# Nanobody substitutions against a Catenibacterium Ig-like domain protein

The target is an esterase Ig-like N-terminal domain-containing protein from an unclassified Catenibacterium, and the sequence used may represent a single domain of it. The site considered here spans several strands and loops, with a mixture of aliphatic, aromatic, polar and basic side chains.

Target sequence: MKHRGTQKVVVTGEDFGPAVKKTIIKLNQVIDLIDMNNLKVIEEKNGVLDEITGEEGIIRTEREIINAYISDEYGNKVNTASCYVAIELAISPSVGSPFIFHATTQLNNWCNPYRIYIYIYMVWMLIRILM

The binder is a 121-residue nanobody (VHH) with three variable loops, CDR1 to CDR3.

Starting sequence: QVQLVESGGGLVQAGGSLRLSCAASGFTSDDNIMGWYRQAPGKQRELVAAIDDLGITFYADFVKGRFTISRGNAKNTVYLQMNSLSVEDTAVYYCATYEYTDGPFGVTAYWGQGTQVTVSS

Co-folded model of the target and the binder:
Amino acid sequence: MKHRGTQKVVVTGEDFGPAVKKTIIKLNQVIDLIDMNNLKVIEEKNGVLDEITGEEGIIRTEREIINAYISDEYGNKVNTASCYVAIELAISPSVGSPFIFHATTQLNNWCNPYRIYIYIYMVWMLIRILM
Amino acid sequence: QVQLVESGGGLVQAGGSLRLSCAASGFTSDDNIMGWYRQAPGKQRELVAAIDDLGITFYADFVKGRFTISRGNAKNTVYLQMNSLSVEDTAVYYCATYEYTDGPFGVTAYWGQGTQVTVSS
């Protein structure tokens, strides 16, 4: 089994639309320290490859992590050991949208698929978590 | 059982290059992560580089673009191309992989026996 844990995603409304700002993961073990330099977040979604032609396809993008910390199950920072990790991600008008524009309908829709891969590595292991 | 066999270590002058290879067998699933760790005398074992079944790579900060991890066509073999080597890279290099288990603590690690890399000044 490749993935362990339960994952929550925080989607926020910005002036430029919805964005995936934060993810909360549950690990199979309690930890007391996380270093964001030991994390990688890959977003994989169906997106628009060419805005002029409207061509669509799978886009895989490394998301910039702005903060990571041990949290409670709701993503609030805690000062004690926990099995939860919160990861905050950079967002912008062009980064973090869970939507795709469908040229045929001229409407925004939720991406299908939309996936977040979270990689955690430490001295002894590398873990990939699929959302 | 997963088995890992490393090769490619040796003695090299500073500034030189080596290519490490690791052949794996015995995987129980297709979705695995393989990597390279190193251990210098008196130090803890540390991650050097890793690559998963999707081709996503991870490098330790000390690599600084000098090393490249890759997977062979059959995905049973990983390579570590090491360029611009320095004395600080002297260590035993271990190939490693993880097998996820159903238990609450989730992984079993498998290690090769290691290959010595020695960089002379």
């Amino acid at each position: 089994m490749k993935h362990r844990g339960t994952q929550k995603v925080v989607v926020t409304g910005e002036d430029f639309g919805p964005a995936v700002k934060k993810t909360i993961i549950k690990l199979n073990q309690v930890i007391d320290l996380i270093d964001m330099n030991n994390l990688k977040v890959i977003e994989e979604k169906n997106g628009v490859l060419d805005e002029i032609t409207g061509e669509e396809g799978i886009i895989r993008t490394e998301r910039e992590i702005i903060n990571a910390y041990i949290s409670d199950e709701y993503g609030n920072k805690v000062n004690t050991a926990s099995c939860y990790v919160a990861i905050e991600l950079a967002i912008s008008p062009s980064v973090g949208s869970p939507f795709i524009f469908h040229a045929t309908t001229q409407l925004n829709n939720w991406c299908n698929p939309y996936r977040i891969y979270i990689y955690i590595y430490m001295v002894w292991m590398l873990i990939r978590i699929l959302m | 059982q997963v088995q890992l066999v490393e090769s490619g270590g040796g003695l090299v002058q500073a500034g030189g290059s080596l290519r490490l290879s690791c052949a794996a067998s015995g995987f129980t699933s297709d979705d695995n992560i393989m990597g390279w760790y190193r251990q210098a005398p008196g130090k803890q074992r540390e991650l050097v580089a890793a690559i998963d079944d999707l081709g996503i790579t991870f490098y330790a900060d000390f690599v600084k673009g000098r090393f490249t991890i890759s997977r062979g066509n059959a995905k049973n073999t990983v390579y570590l191309q090491m360029n611009s080597l320095s004395v600080e890279d002297t260590a035993v290099y271990y190939c490693a992989t993880y097998e996820y288990t159903d238990g609450p603590f989730g992984v079993t690690a498998y290690w090769g026996q290691g290959t010595q890399v020695t960089v002379s000044s």

All structures and binding outcomes are predictions, with no experimental measurements behind them. Residues are numbered sequentially along each chain, not by an antibody scheme. Each mutant is built on and compared with the baseline, the best design so far. The first baseline is the starting nanobody, which cannot be placed reliably on the target.

## I33A and Y100R

The predicted outcome of I33A in CDR1 with Y100R in CDR3 is a loss of binding. The pair shortens a hydrophobic side chain and exchanges an aromatic ring for a positive charge. Neither design has a dependable bound structure, so contacts cannot explain the loss.

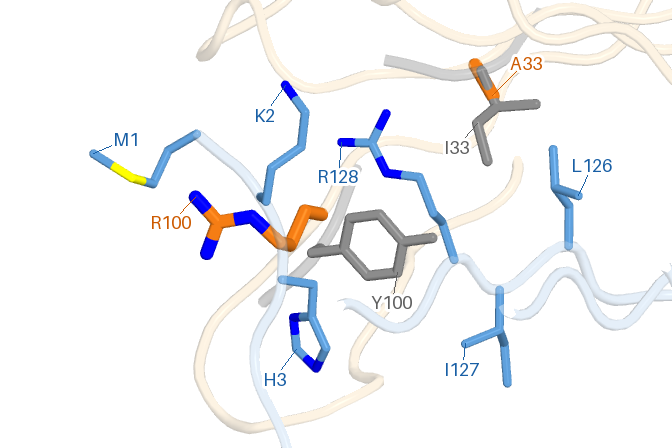
I33A and Y100R near target Met1 to His3 and Leu126 to Arg128, with old side chains gray, new ones orange and target residues blue. In every panel, a dashed line is a polar contact in that particular model; the text goes by what most predictions agree on, which may be fewer bonds.

## D53Y and Y100A

Set against the baseline, the mutant with D53Y in CDR2 and Y100A in CDR3 is a weaker predicted binder. It gives up an acid in one loop and a ring in the other. Its placement remains uncertain, and the two effects cannot be separated.

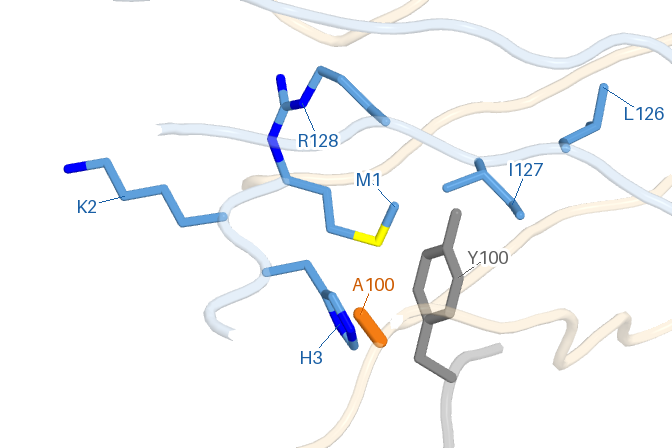
Y100A with target Met1 to His3 and Leu126 to Arg128.

## I33V and I56D

Applied to the baseline, I33V in CDR1 with I56D in CDR2 is computed to disfavor binding. The first substitution trims one carbon, and the second replaces a hydrophobic group with a charge. No trustworthy interface is available to show which matters.

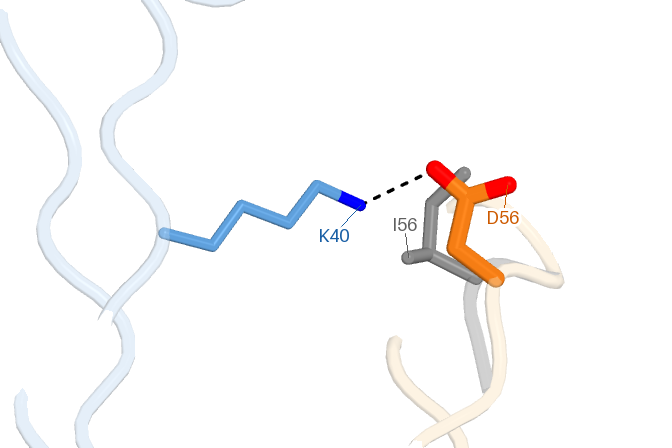
I56D near target Lys40, with the old binder superimposed on the new pose.

## L54V

With L54V in CDR2, the nanobody is expected to bind less readily. Valine is hydrophobic like leucine but has less reach, although the unresolved binding mode leaves any explanation tentative. The starting design remains the baseline.

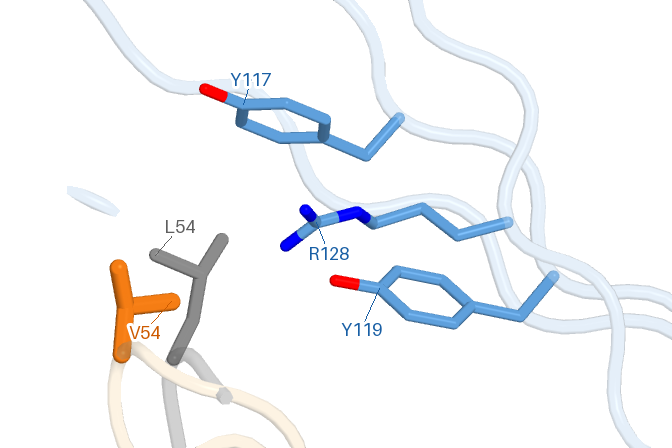
L54V beside target Tyr117, Tyr119 and Arg128.

## Y98N and V107L

The modelled outcome of Y98N with V107L, both in CDR3, is a large gain in binding. The nanobody now adopts a well-defined position, in which Asn98 hydrogen-bonds to the backbone of target Leu126 and Leu107 rests against target Met125 and Ile127.

A compact amide plausibly suits the exposed backbone of this strand, while leucine covers its hydrophobic side chains. Neither substitution can be credited alone, and both enter the new baseline.

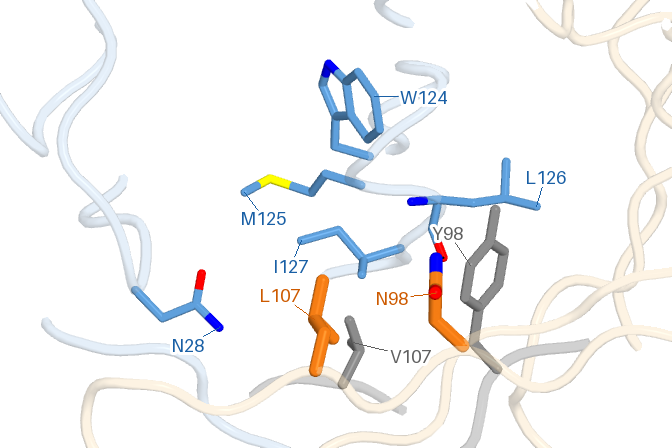
Y98N and V107L with target Asn28 and Trp124 to Ile127.

## D31I and I56H

The mutant combining D31I in CDR1 with I56H in CDR2 is a far weaker predicted binder than the baseline. Beforehand, Asp31 lies against target Lys2, and Ile56 against target Ile42 and Tyr119. Afterwards the binding mode is no longer defined. Removing an acid near lysine or adding a polar ring at a hydrophobic contact could each contribute.

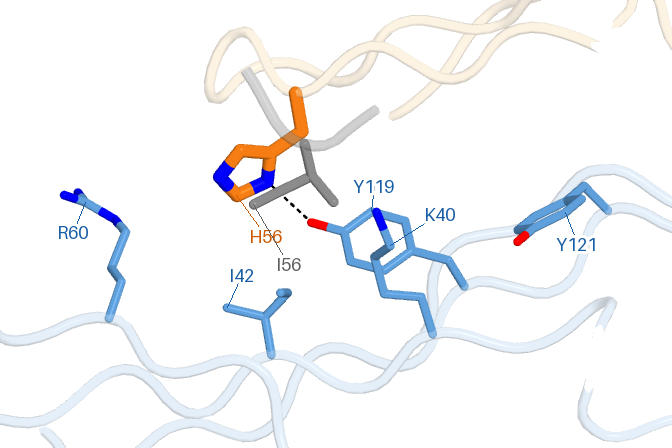
I56H among target Lys40, Ile42, Arg60, Tyr119 and Tyr121.

## L54D

Applied to the baseline, L54D strongly disfavors predicted binding. Leu54 contacts target Arg60, Tyr117 and Arg128, whereas the aspartate mutant cannot be positioned with confidence. An acid might seem suited to these arginines, but their flat ends and carbon stems also offer packing surface, which leucine probably covers better.

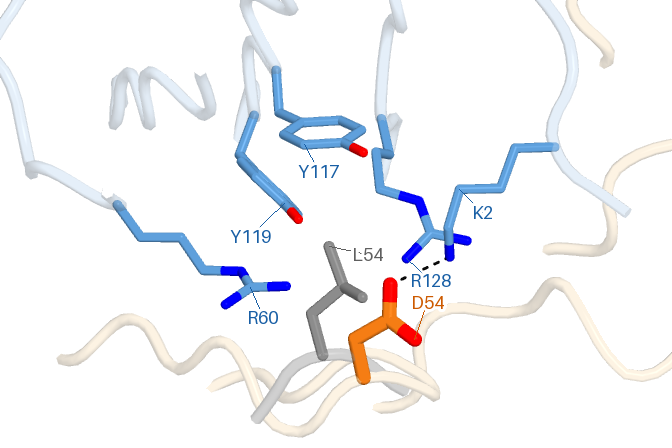
L54D with target Lys2, Arg60, Tyr117, Tyr119 and Arg128.

## I56F and L107M

Carrying I56F in CDR2 and L107M in CDR3, the nanobody is expected to bind much less readily. The baseline sets Ile56 against target Ile42 and Tyr119, and Leu107 against target Met125 and Ile127; the mutant has no reliable placement. Both replacements stay hydrophobic, which suggests that shape matters at one or both positions.

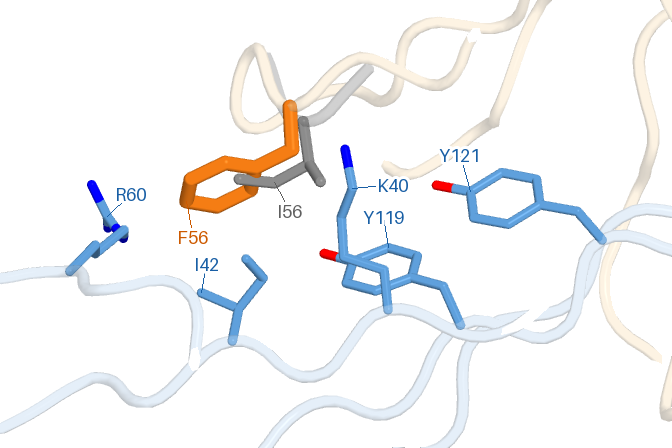
I56F near target Lys40, Ile42, Arg60, Tyr119 and Tyr121.

## F58I

The computed outcome of F58I in CDR2 is a large loss of binding. Phe58 lies against target Tyr121, while isoleucine also touches target Lys40 and Tyr119. Framework Tyr37 gains a hydrogen bond to the backbone of target Met122. However, binder Ala50 loses target Tyr121, and binder Ile33 and Leu54 lose target Arg128. The aromatic pairing may help seat the surrounding interface.

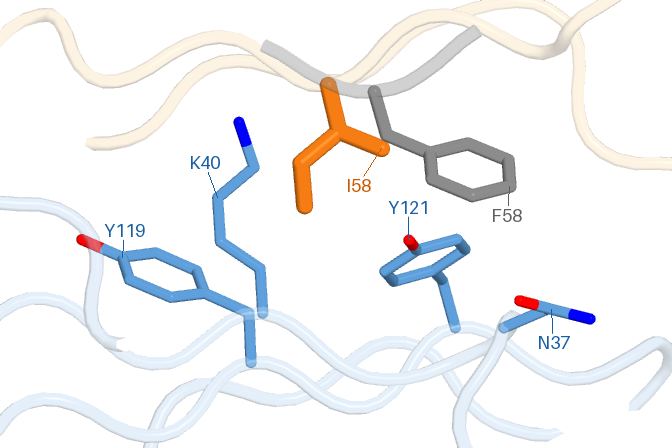
F58I with target Asn37, Lys40, Tyr119 and Tyr121.

## D31E and I56L

Set against the baseline, the D31E and I56L mutant is a much weaker modelled binder. Glu31 keeps the contact with target Lys2 and adds a salt bridge to it. Leu56 retains target Ile42 and Tyr119 and adds Lys40, and binder Phe105 settles against target Asn28.

Meanwhile, binder Leu54 loses target Arg60 and Arg128, and binder Tyr100 loses target Ile127. These indirect losses may outweigh the local gains from two conservative substitutions.

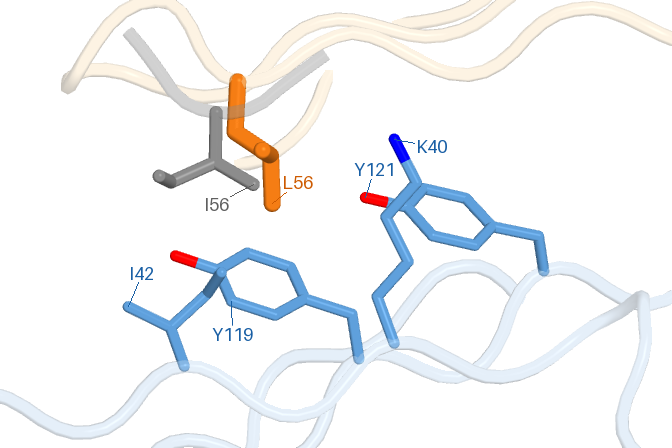
I56L beside target Lys40, Ile42, Tyr119 and Tyr121.

## L54E

Introduced into the baseline, L54E is predicted to disfavor binding strongly. Glutamate forms salt bridges with target Arg60 and Arg128, replacing leucine's packing against these residues and target Tyr117. Binder Tyr37 gains a hydrogen bond to the target Met122 backbone, while binder Ile33 loses target Tyr119. Together with L54D, this suggests that complementary charge cannot replace hydrophobic bulk here.

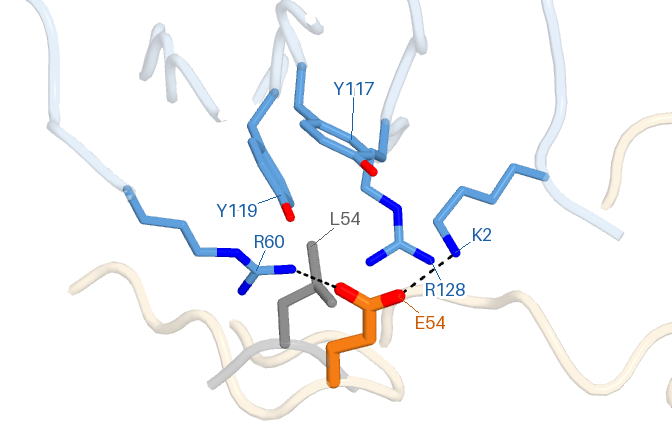
L54E among target Lys2, Arg60, Tyr117, Tyr119 and Arg128.

## F105L

With F105L in CDR3, the nanobody is expected to bind about as before. Phenylalanine and leucine each only graze target Asn28, so the ring appears to contribute little. The baseline keeps Phe105.

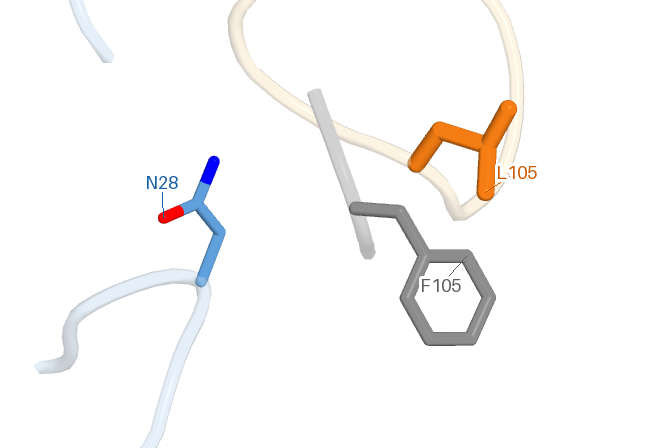
F105L near target Asn28.

## F58N

The predicted outcome of F58N is a loss of binding. Asparagine keeps the contact with target Tyr121 and adds Lys40, but the nanobody shifts. Binder Pro104 now meets target Lys26, Leu27 and Asn28, while binder Ile33 leaves target Leu126, Ile127 and Arg128. As with F58I, removing the ring seems to unsettle packing elsewhere.

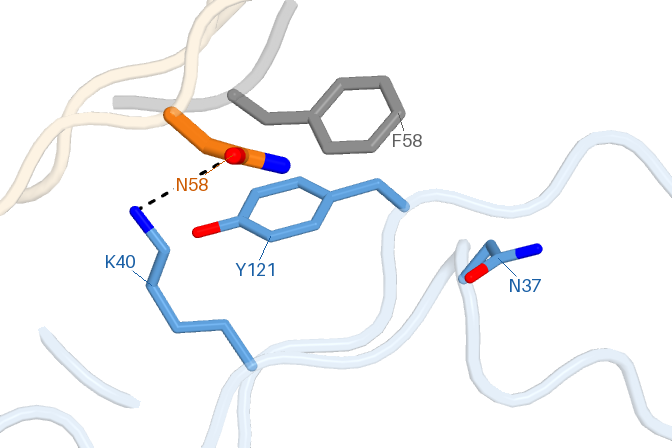
F58N with target Asn37, Lys40 and Tyr121.

## I56W

Compared with the baseline, the I56W mutant is a far weaker computed binder. Tryptophan retains target Ile42 but trades Tyr119 for Arg60, and binder Leu54 loses target Arg60 and Arg128. The large ring probably crowds this neighbor, and a new hydrogen bond from binder Tyr37 to the target Met122 backbone does not compensate.

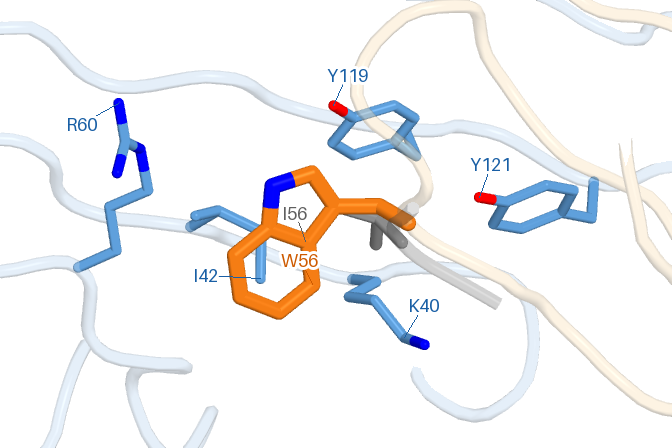
I56W among target Lys40, Ile42, Arg60, Tyr119 and Tyr121.

## F105G

Applied to the baseline, F105G is predicted to favor binding. Phe105 only brushes target Asn28, and glycine makes no persistent target contact. Elsewhere, binder Tyr100 gains packing against target Asn28 and a hydrogen bond to its backbone. Binder Asn98 adds packing against target Leu126, although binder Leu107 loses target Ile127.

Since leucine at position 105 changes little, the benefit may require removing the bulk or adding glycine's backbone freedom, letting CDR3 settle differently. F105G joins the baseline.

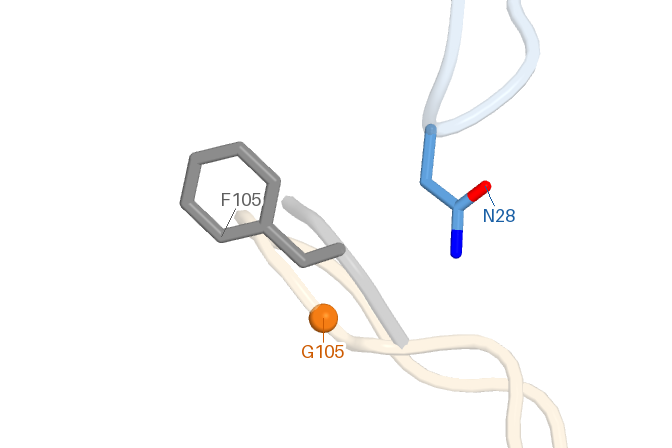
F105G beside target Asn28.

## G106S

With G106S in CDR3, the nanobody is expected to bind less readily. Gly106 lightly touches target Asn28, whereas serine has no lasting target contact. Binder Ser29 and Tyr100 gain contacts with target Met1, and binder Asp31 with target Lys2.

In exchange, binder Tyr37 and Tyr100 lose their hydrogen bonds to the backbones of target Val123 and Asn28, respectively, and binder Asn98 loses its packing against target Leu126. Glycine may permit a loop shape that serine disturbs, and the baseline retains it.

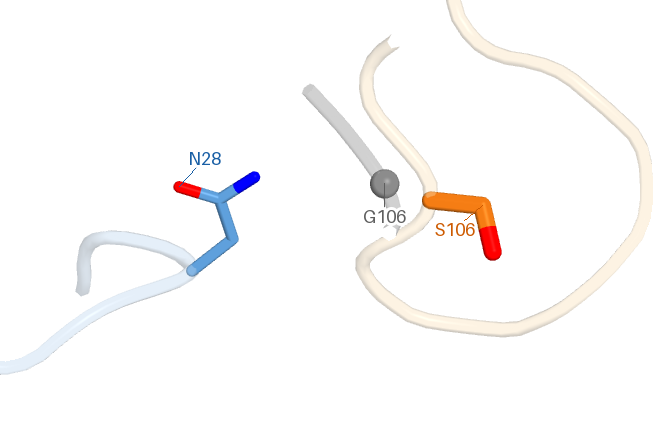
G106S near target Asn28.

## D53W and F58I

The modelled outcome of D53W with F58I, both in CDR2, is a large loss of binding. In the baseline, Asp53 forms a salt bridge with target Arg128 and Phe58 meets target Tyr121. The mutant lacks both the acid and that ring, and its placement is uncertain. F58I alone is already damaging on the previous baseline, so the cost of D53W is unknown.

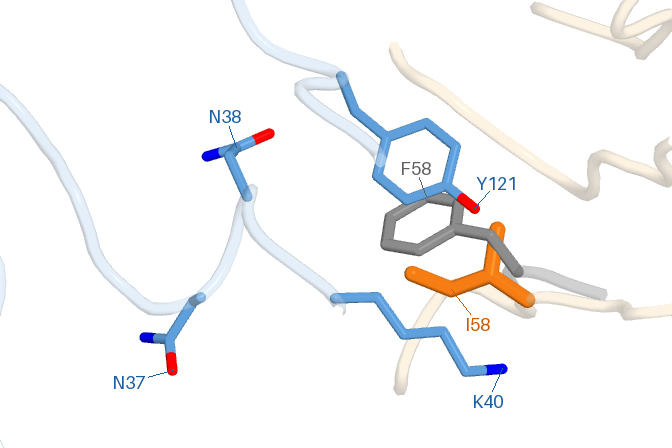
F58I with target Asn37, Asn38, Lys40 and Tyr121.

## The final design and the target's preferences

The best design carries Y98N, F105G and V107L. It is predicted to bind far better than the starting nanobody, through a confidently modelled interface.

Final sequence: QVQLVESGGGLVQAGGSLRLSCAASGFTSDDNIMGWYRQAPGKQRELVAAIDDLGITFYADFVKGRFTISRGNAKNTVYLQMNSLSVEDTAVYYCATNEYTDGPGGLTAYWGQGTQVTVSS

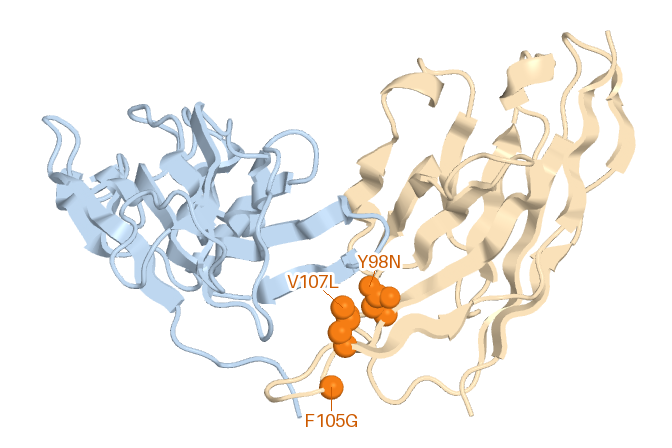
The final complex, with the target pale blue, the nanobody pale orange and the substitutions Y98N, F105G and V107L as orange spheres.

The predictions favor a binder that combines hydrophobic packing with hydrogen bonds to the target backbone. In CDR3, this means a small amide at position 98 for target Leu126 and leucine at 107 for target Trp124 and Met125, a benefit shown only for the pair. Glycines at 105 and 106 are preferred, apparently helping Tyr100 engage target Asn28. Binder Ile33 covers target Tyr119 and Leu126 to Arg128, while framework Tyr37 and Leu47 meet target Val123 and Tyr121, respectively.

In CDR2, the predictions favor leucine at 54 against target Arg60, Tyr117 and Arg128, isoleucine at 56 against target Ile42 and Tyr119, and an aromatic ring at 58 against target Tyr121. Binder Asp52 and Asp53 already supply salt bridges to target Arg128. The substitutions to avoid are acidic or shorter residues at 54, tryptophan at 56, loss of the ring at 58 and serine at 106; the other replacements tried at 56 fare poorly too, but are tested only in pairs. Overall, the predictions favor preserving the existing packing over adding a salt bridge or local contact at its expense.